# Shaping a nanobody against phosphoenolpyruvate synthase

How does a binder grip a surface where greasy side chains sit among charged ones and exposed backbone? Covering the nonpolar parts releases water, which is favorable, but any polar group buried along the way needs a new partner. That is the problem at this site on bacterial phosphoenolpyruvate synthase, formed mostly by helices and loops.

The target sequence, which may be one domain of the enzyme: MKLLLKGIPASVGKVSGKARVISLSKESNKLEFGEILVVKITDAQMFVDIMTKAKGLVTDLGGVTSHPAIVSRELGIPCVVATQKATNIIKTGMKIVVDGEKGEVYESD

The starting binder, a 113-residue nanobody: QVQLQESGGGLVQAGGSLRLSCAASGNTSIVKVMGWYRQAPGKEREFVAAITEGGIINYADSVKGRFTISRDNAKNTVYLQMNSLKPEDTAVYYCASQGGRYWGQGTQVTVSS

Residues are numbered sequentially along each chain, not by an antibody scheme. Nothing here has been tested at the bench: all structures and effects on binding are computed.

At the start, the nanobody's CDR1 loop lies against target Leu75 and Gly76, CDR2 covers target Phe47, Val48 and Met51, and CDR3 reaches target Ile77 and nearby backbone. The framework meets target Phe33 and Thr52. A script picks the mutations, and each variant is built on and compared with the baseline, the best design so far.

## CDR1 and CDR3 around target Leu75

With V33T, in CDR1, the nanobody is predicted to bind more tightly. Binder Val33 simply rests against target Leu75, whereas threonine hydrogen-bonds to that residue's backbone. The two side chains are similar in shape, so the likely benefit is a hydroxyl that satisfies a polar group without needing extra room. This variant becomes the baseline.

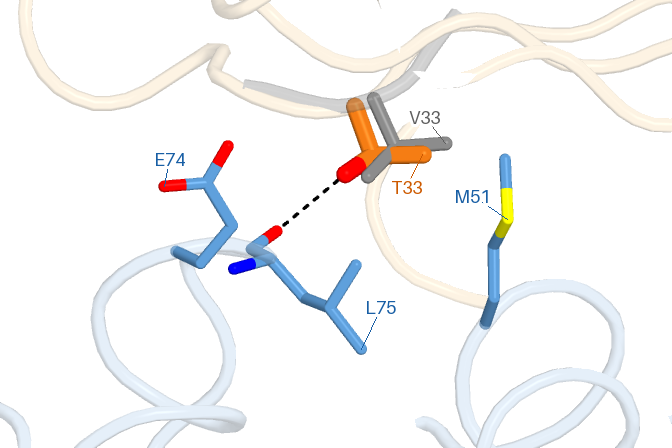
V33T beside target Met51, Glu74 and Leu75, with the old side chain in gray, the new one in orange and target residues in blue. Only one of the repeated predictions is pictured each time, with dashes for its possible hydrogen bonds; the text counts only contacts that most of the models share.

Adding Q98N and G99V in CDR3 gives a variant predicted to bind far more tightly. Binder Gln98, which in the baseline hydrogen-bonds to the backbone of target Gly76, gives way to a shorter amide that keeps this bond but leaves target Ile77. Binder Gly99 only grazes the surface, while valine nestles among target Met51, Thr52, Lys53, Ala54 and Ile77. Elsewhere, binder Thr33 gains contact with target Leu75, and binder Thr52 with target Glu74. Filling empty space with valine is an appealing explanation, though the mutations are not separated. Both carry forward.

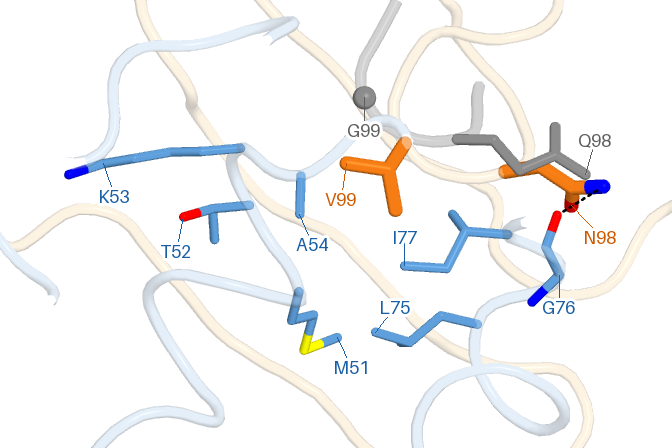
Q98N and G99V with target Met51, Thr52, Lys53, Ala54, Gly76 and Ile77.

## CDR2 and its neighboring loops

The combination T33V, T52V and N58K is predicted to bind far more weakly, so the baseline stays. The model cannot place this variant reliably, leaving only the old contacts to reason from. The valines remove the hydroxyls that bond to target Glu74 and the Leu75 backbone, while lysine brings a charge to where binder Asn58 touches nonpolar target Val48 and Met51.

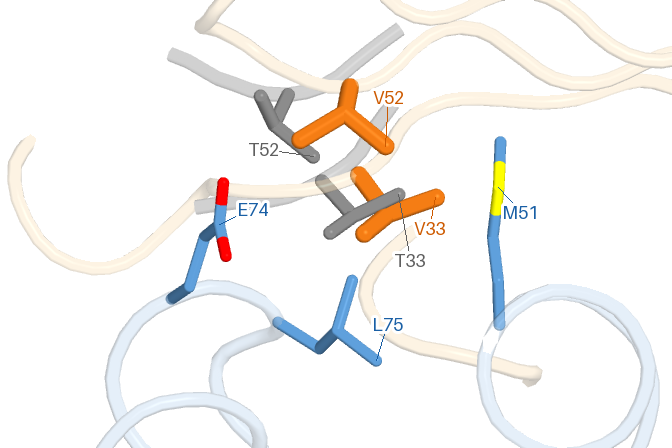
T33V and T52V near target Met51, Glu74 and Leu75.

Pairing I56V with V99L also gives much weaker predicted binding. In CDR2, binder Ile56 spans target Phe47, Met51 and Glu74, but the shorter valine reaches only Phe47. Binder Leu99 picks up target Leu75 while giving up target Thr52, Lys53 and Ala54, and framework Tyr37 loses its hydrogen bond to the backbone of target Thr52. Even conservative swaps seem able to unsettle the fit.

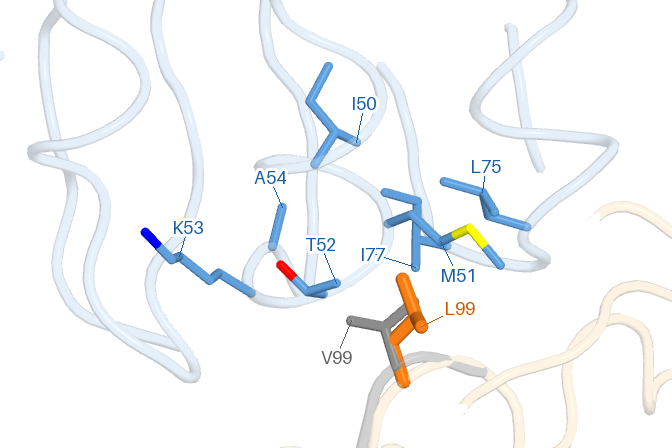
V99L among target Met51, Thr52, Lys53, Ala54, Leu75 and Ile77.

T52D with N58D is predicted to bind far more weakly, and no dependable complex emerges. Binder Thr52 hydrogen-bonds to target Glu74, which an aspartate would probably repel. The other aspartate would put a water-loving carboxylate against target Val48 and Met51.

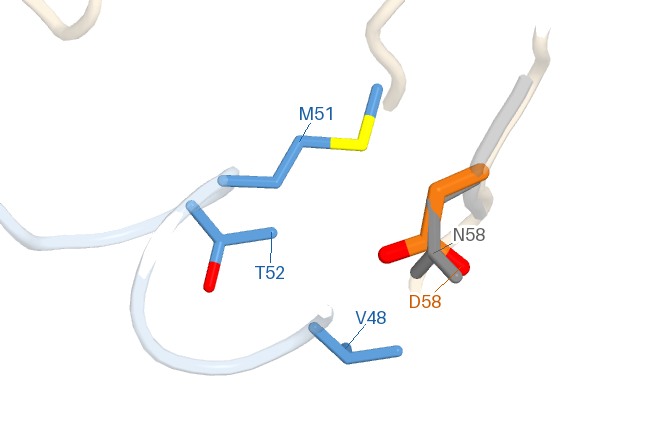
N58D, laid onto the baseline pose, beside target Val48, Met51 and Thr52.

Predicted binding falls sharply with T52V, I56S and N98R, and the pose is uncertain. Valine cannot hydrogen-bond to target Glu74, serine offers little to cover target Phe47 and Met51, and arginine is much longer than the asparagine that fits at target Gly76. Any of these could contribute.

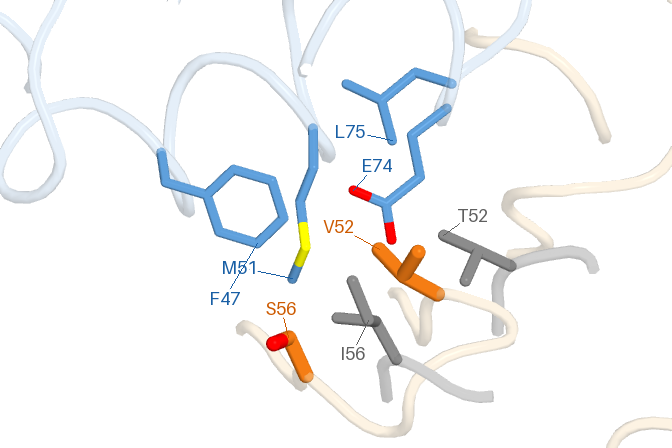
T52V and I56S near target Phe47, Met51, Glu74 and Leu75.

## CDR3 and CDR1 along target Gly76 and Ile77

A variant carrying K32G and V99L is predicted to bind much more weakly, with no trustworthy pose. Binder Lys32 lies across target Leu75 and Gly76; glycine removes that side chain and may loosen CDR1. Leucine again replaces the compact valine at binder position 99.

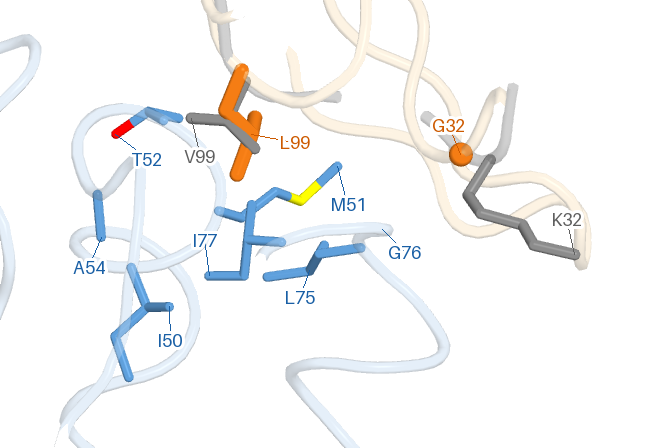
K32G and V99L with target Met51, Thr52, Ala54, Leu75, Gly76 and Ile77.

N58S, N98Q and R101I together weaken predicted binding greatly. Binder Ser58 keeps target Met51 but misses Val48. Binder Gln98 retains the bond to the target Gly76 backbone and regains Ile77, while binder position 101 stays peripheral as either arginine or isoleucine. Binder Ile56 and Val99 both slip off target Met51, and Ile56 also leaves target Glu74. New contacts, from binder Thr52 to target Met51 and binder Val99 to target Phe33, apparently do not compensate.

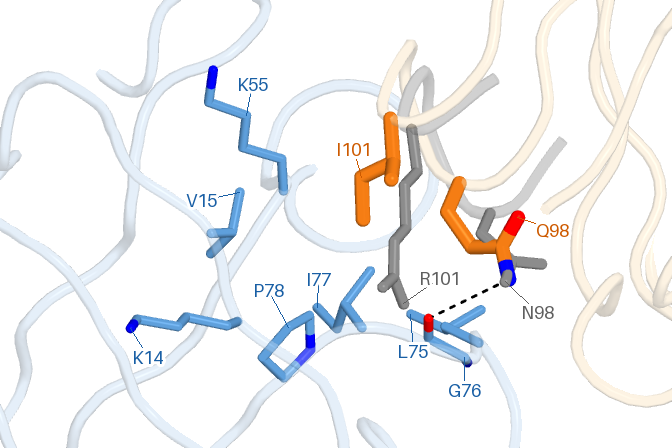
N98Q and R101I with target Lys14, Val15, Lys55, Gly76, Ile77 and Pro78.

With N98E and V99D, the nanobody is predicted to bind far more weakly and cannot be placed with confidence. Carboxylates here replace the amide bonded to target Gly76 and the valine beside target Met51 and Ile77. Stripping water from those charges is probably costly, despite the target lysines nearby.

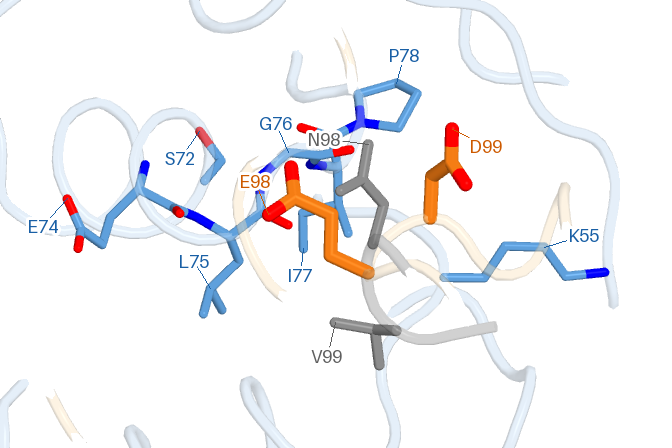
N98E and V99D, laid onto the baseline pose, near target Lys55, Glu74, Leu75, Gly76 and Ile77.

The trio K32Y, T52L and I56P brings a large drop in predicted binding and leaves the pose unresolved. Tyrosine sets a rigid ring where binder Lys32 meets target Leu75, leucine has no hydroxyl for target Glu74, and proline constrains CDR2 while removing the isoleucine over target Phe47.

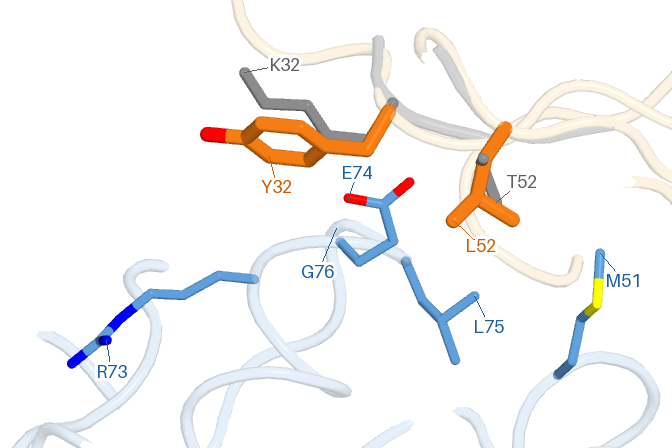
K32Y and T52L, laid onto the baseline pose, near target Met51, Glu74, Leu75 and Gly76.

K32P plus T33N is likewise predicted to bind far more weakly. Binder Pro32 keeps target Leu75 and Gly76 and adds Glu74. Binder Asn33 still touches target Leu75, but its hydrogen bond moves to the backbone of target Met51. Meanwhile, binder Val99 trades target Met51 and Ile77 for Phe33, suggesting that a change in CDR1 can dislodge CDR3.

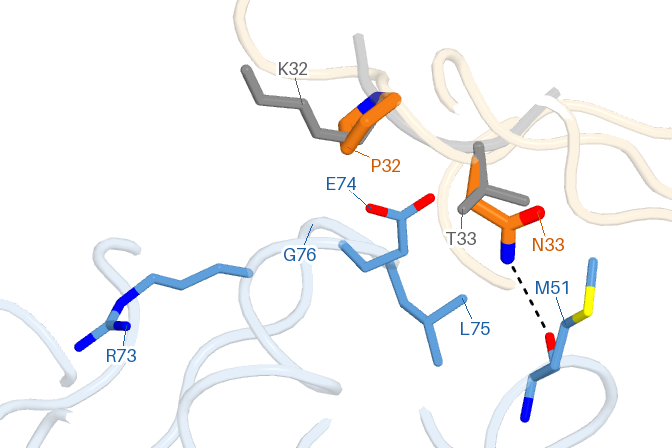
K32P and T33N beside target Met51, Glu74, Leu75 and Gly76.

For I57L, N98P and V99Y, predicted binding is much weaker and the placement doubtful. Binder Ile57 only brushes target Met51, so the CDR3 changes are likelier suspects: proline lacks the amide that bonds to target Gly76, and tyrosine may be too large for the space valine occupies.

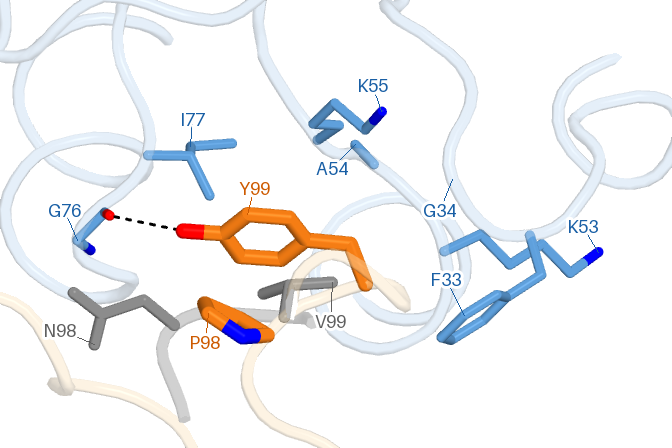
N98P and V99Y with target Phe33, Lys53, Ala54, Lys55, Gly76 and Ile77.

## The loops around target Met51 and Glu74

Combining T33N, G54V and I57T yields a variant predicted to bind far more weakly, without a reliable pose. Binder Thr33 bonds to the target Leu75 backbone, whereas binder Gly54 and Ile57 merely skim target Glu74 and Met51. Replacing a loop glycine with branched valine could strain CDR2, but the contacts do not settle the cause.

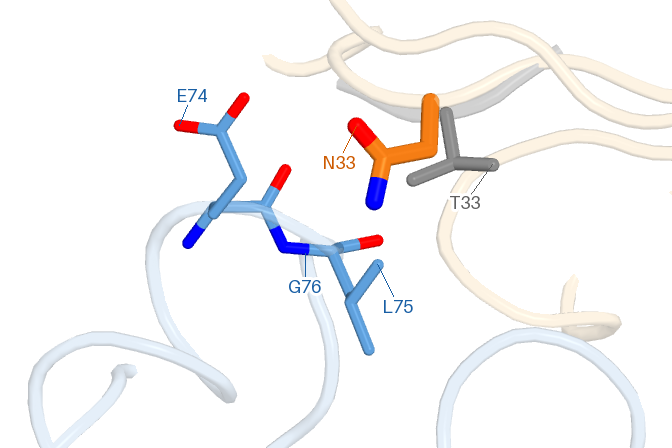
T33N, laid onto the baseline pose, near target Glu74, Leu75 and Gly76.

N98G, V99W and G100S also lower predicted binding steeply, and the model settles on no clear complex. Glycine deletes the side chain at target Gly76, tryptophan demands much more room than valine, and serine replaces a flexible glycine at the edge of target Phe33.

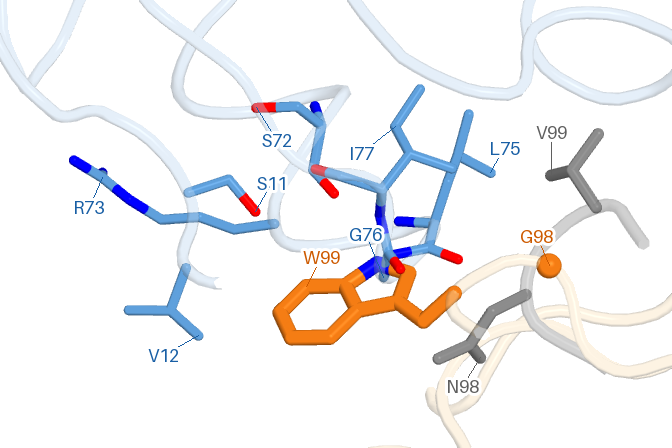
N98G and V99W, laid onto the baseline pose, near target Val12, Arg73, Leu75, Gly76 and Ile77.

The variant with K32E, T33L and I56H is predicted to bind much more weakly, and its pose is again uncertain. Glutamate reverses a charge not far from target Glu74, leucine forfeits the side-chain bond to the target Leu75 backbone, and histidine brings a polar ring to target Phe47 and Met51.

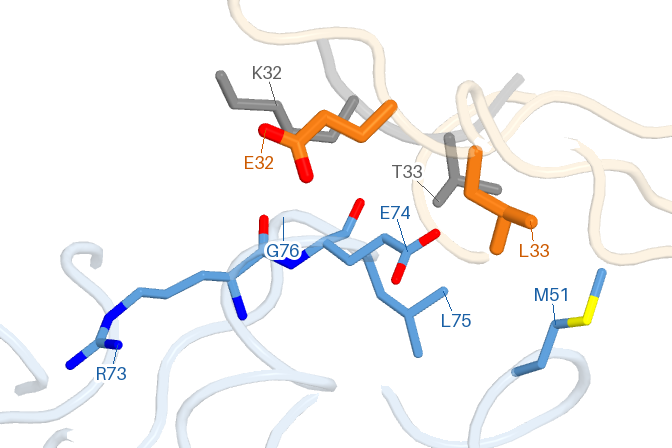
K32E and T33L near target Met51, Arg73, Glu74, Leu75 and Gly76.

Far weaker binding is predicted for G54L with V99L. Binder Leu54 now leans on target Glu74, but binder Ile56 loses that contact and binder Lys32 leaves target Leu75. As before, binder Leu99 shifts toward target Leu75 and away from target Thr52, Lys53 and Ala54, and the hydrogen bond from binder Tyr37 disappears. The repeated pattern implicates leucine at 99, although it never appears alone.

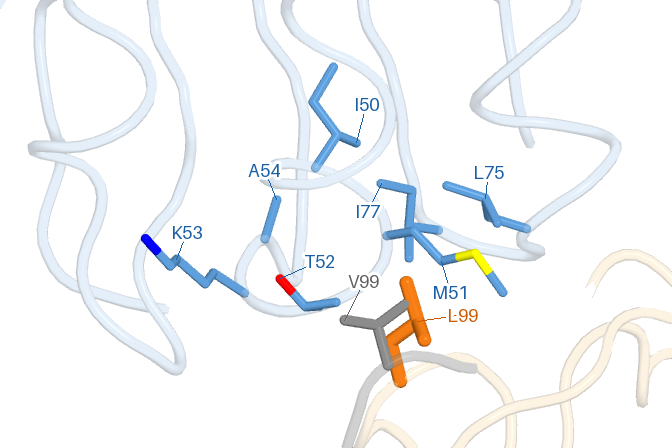
V99L beside target Ile50, Met51, Ala54, Leu75 and Ile77.

T33H with I51G is predicted to bind more weakly. Binder His33 touches target Met51 and Leu75 and moves its hydrogen bond to the Met51 backbone, while binder Val99 gains target Leu75. Binder position 51 hardly meets the target either way. These contacts do not explain the decline; losing the isoleucine may deprive CDR2 of internal support.

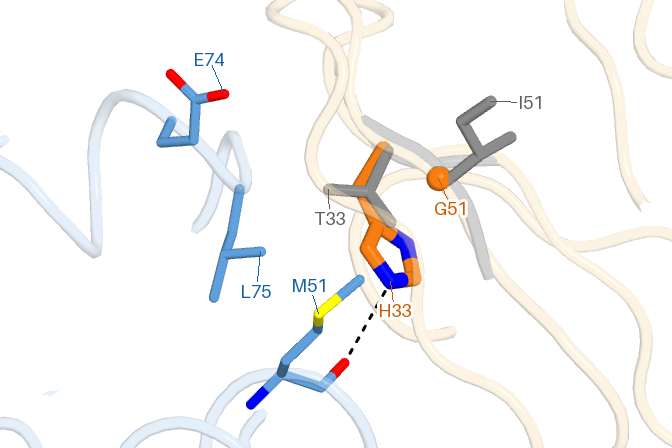
T33H and I51G with target Met51, Glu74 and Leu75.

With T33Q, N58Q and R101K, the nanobody is predicted to bind more tightly. Binder Gln33 stays against target Leu75 while hydrogen-bonding to the backbone of target Met51. Binder Gln58 preserves the contacts with target Val48 and Met51, and binder Lys101 remains peripheral, near target Lys14. Framework Arg45 gains target Phe33, and binder Val99 adds target Leu75 without giving anything up. Asparagine and histidine at 33 make the same backbone bond in variants that fare worse, so that bond alone is no guarantee. No mutation can be credited separately, and all three enter the baseline.

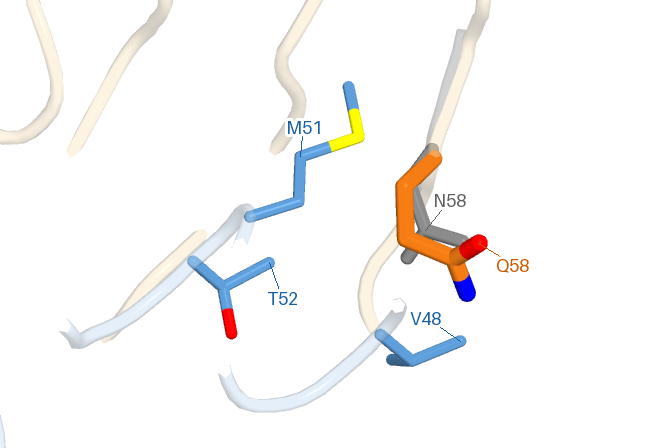
N58Q beside target Val48, Met51 and Thr52.

On this baseline, T52G, G54S and G100L are predicted to make binding far weaker. Binder Ser54 keeps the backbone hydrogen bond that Gly54 now makes to target Glu74 and adds a side-chain bond. Binder Leu100 reaches target Phe33 and Lys53, and binder Gln33 gains contact with target Met51. However, binder Gly52 loses threonine's hold on target Glu74, and binder Glu53 bonds to that glutamate through its backbone, bringing like charges close. Binder Arg45, Ile56 and Gln58 also lose contacts. Repulsion and looser packing plausibly outweigh the additions, and the baseline stands.

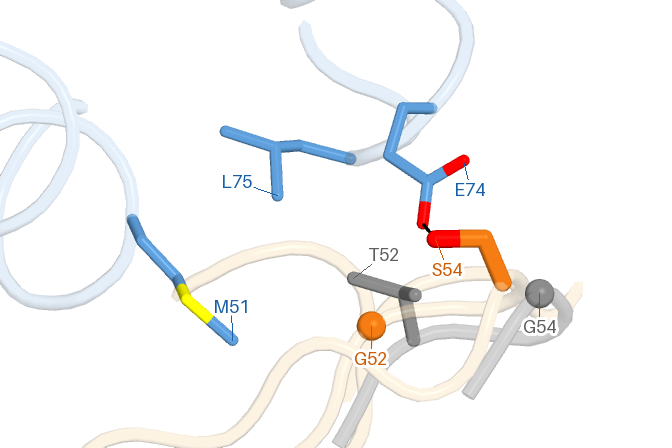
T52G and G54S near target Met51, Glu74 and Leu75.

## The interface as a whole

The best design differs from the start by V33Q, N58Q, Q98N, G99V and R101K. It is predicted to bind far more tightly than the start, with a confidently modelled interface.

Its sequence: QVQLQESGGGLVQAGGSLRLSCAASGNTSIVKQMGWYRQAPGKEREFVAAITEGGIIQYADSVKGRFTISRDNAKNTVYLQMNSLKPEDTAVYYCASNVGKYWGQGTQVTVSS

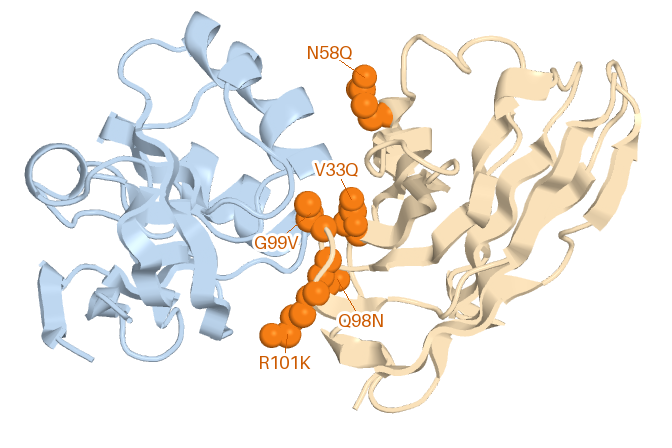
The final complex, with the target in pale blue, the binder in pale orange and side chains that differ from the start as orange spheres.

The predictions favor compact nonpolar packing surrounded by neutral hydrogen-bonding groups. On the binder, that means valine at 99 between target Met51, Ala54, Leu75 and Ile77, and isoleucine at 56 across target Phe47 and Met51. It means threonine or glutamine at 33 and asparagine at 98 to pair with target backbone, and an amide at 58 over target Val48 and Met51.

Target Glu74 is served by binder Thr52's hydroxyl and Gly54's backbone, while binder Lys32 covers target Leu75 and Gly76. Framework Tyr37, Arg45 and Trp103 meet target Phe33, with binder Tyr37 and Phe47 also holding target Thr52.

The predictions disfavor variants with larger or charged residues at binder position 99, no hydroxyl at 52, a replacement for Ile56 or Lys32, or acids near target Glu74 and the nonpolar patch. These mutations all come in combinations, so each warning is an inference. Across them, the predictions tend to favor preserving the existing fit over gaining a contact that displaces its neighbors.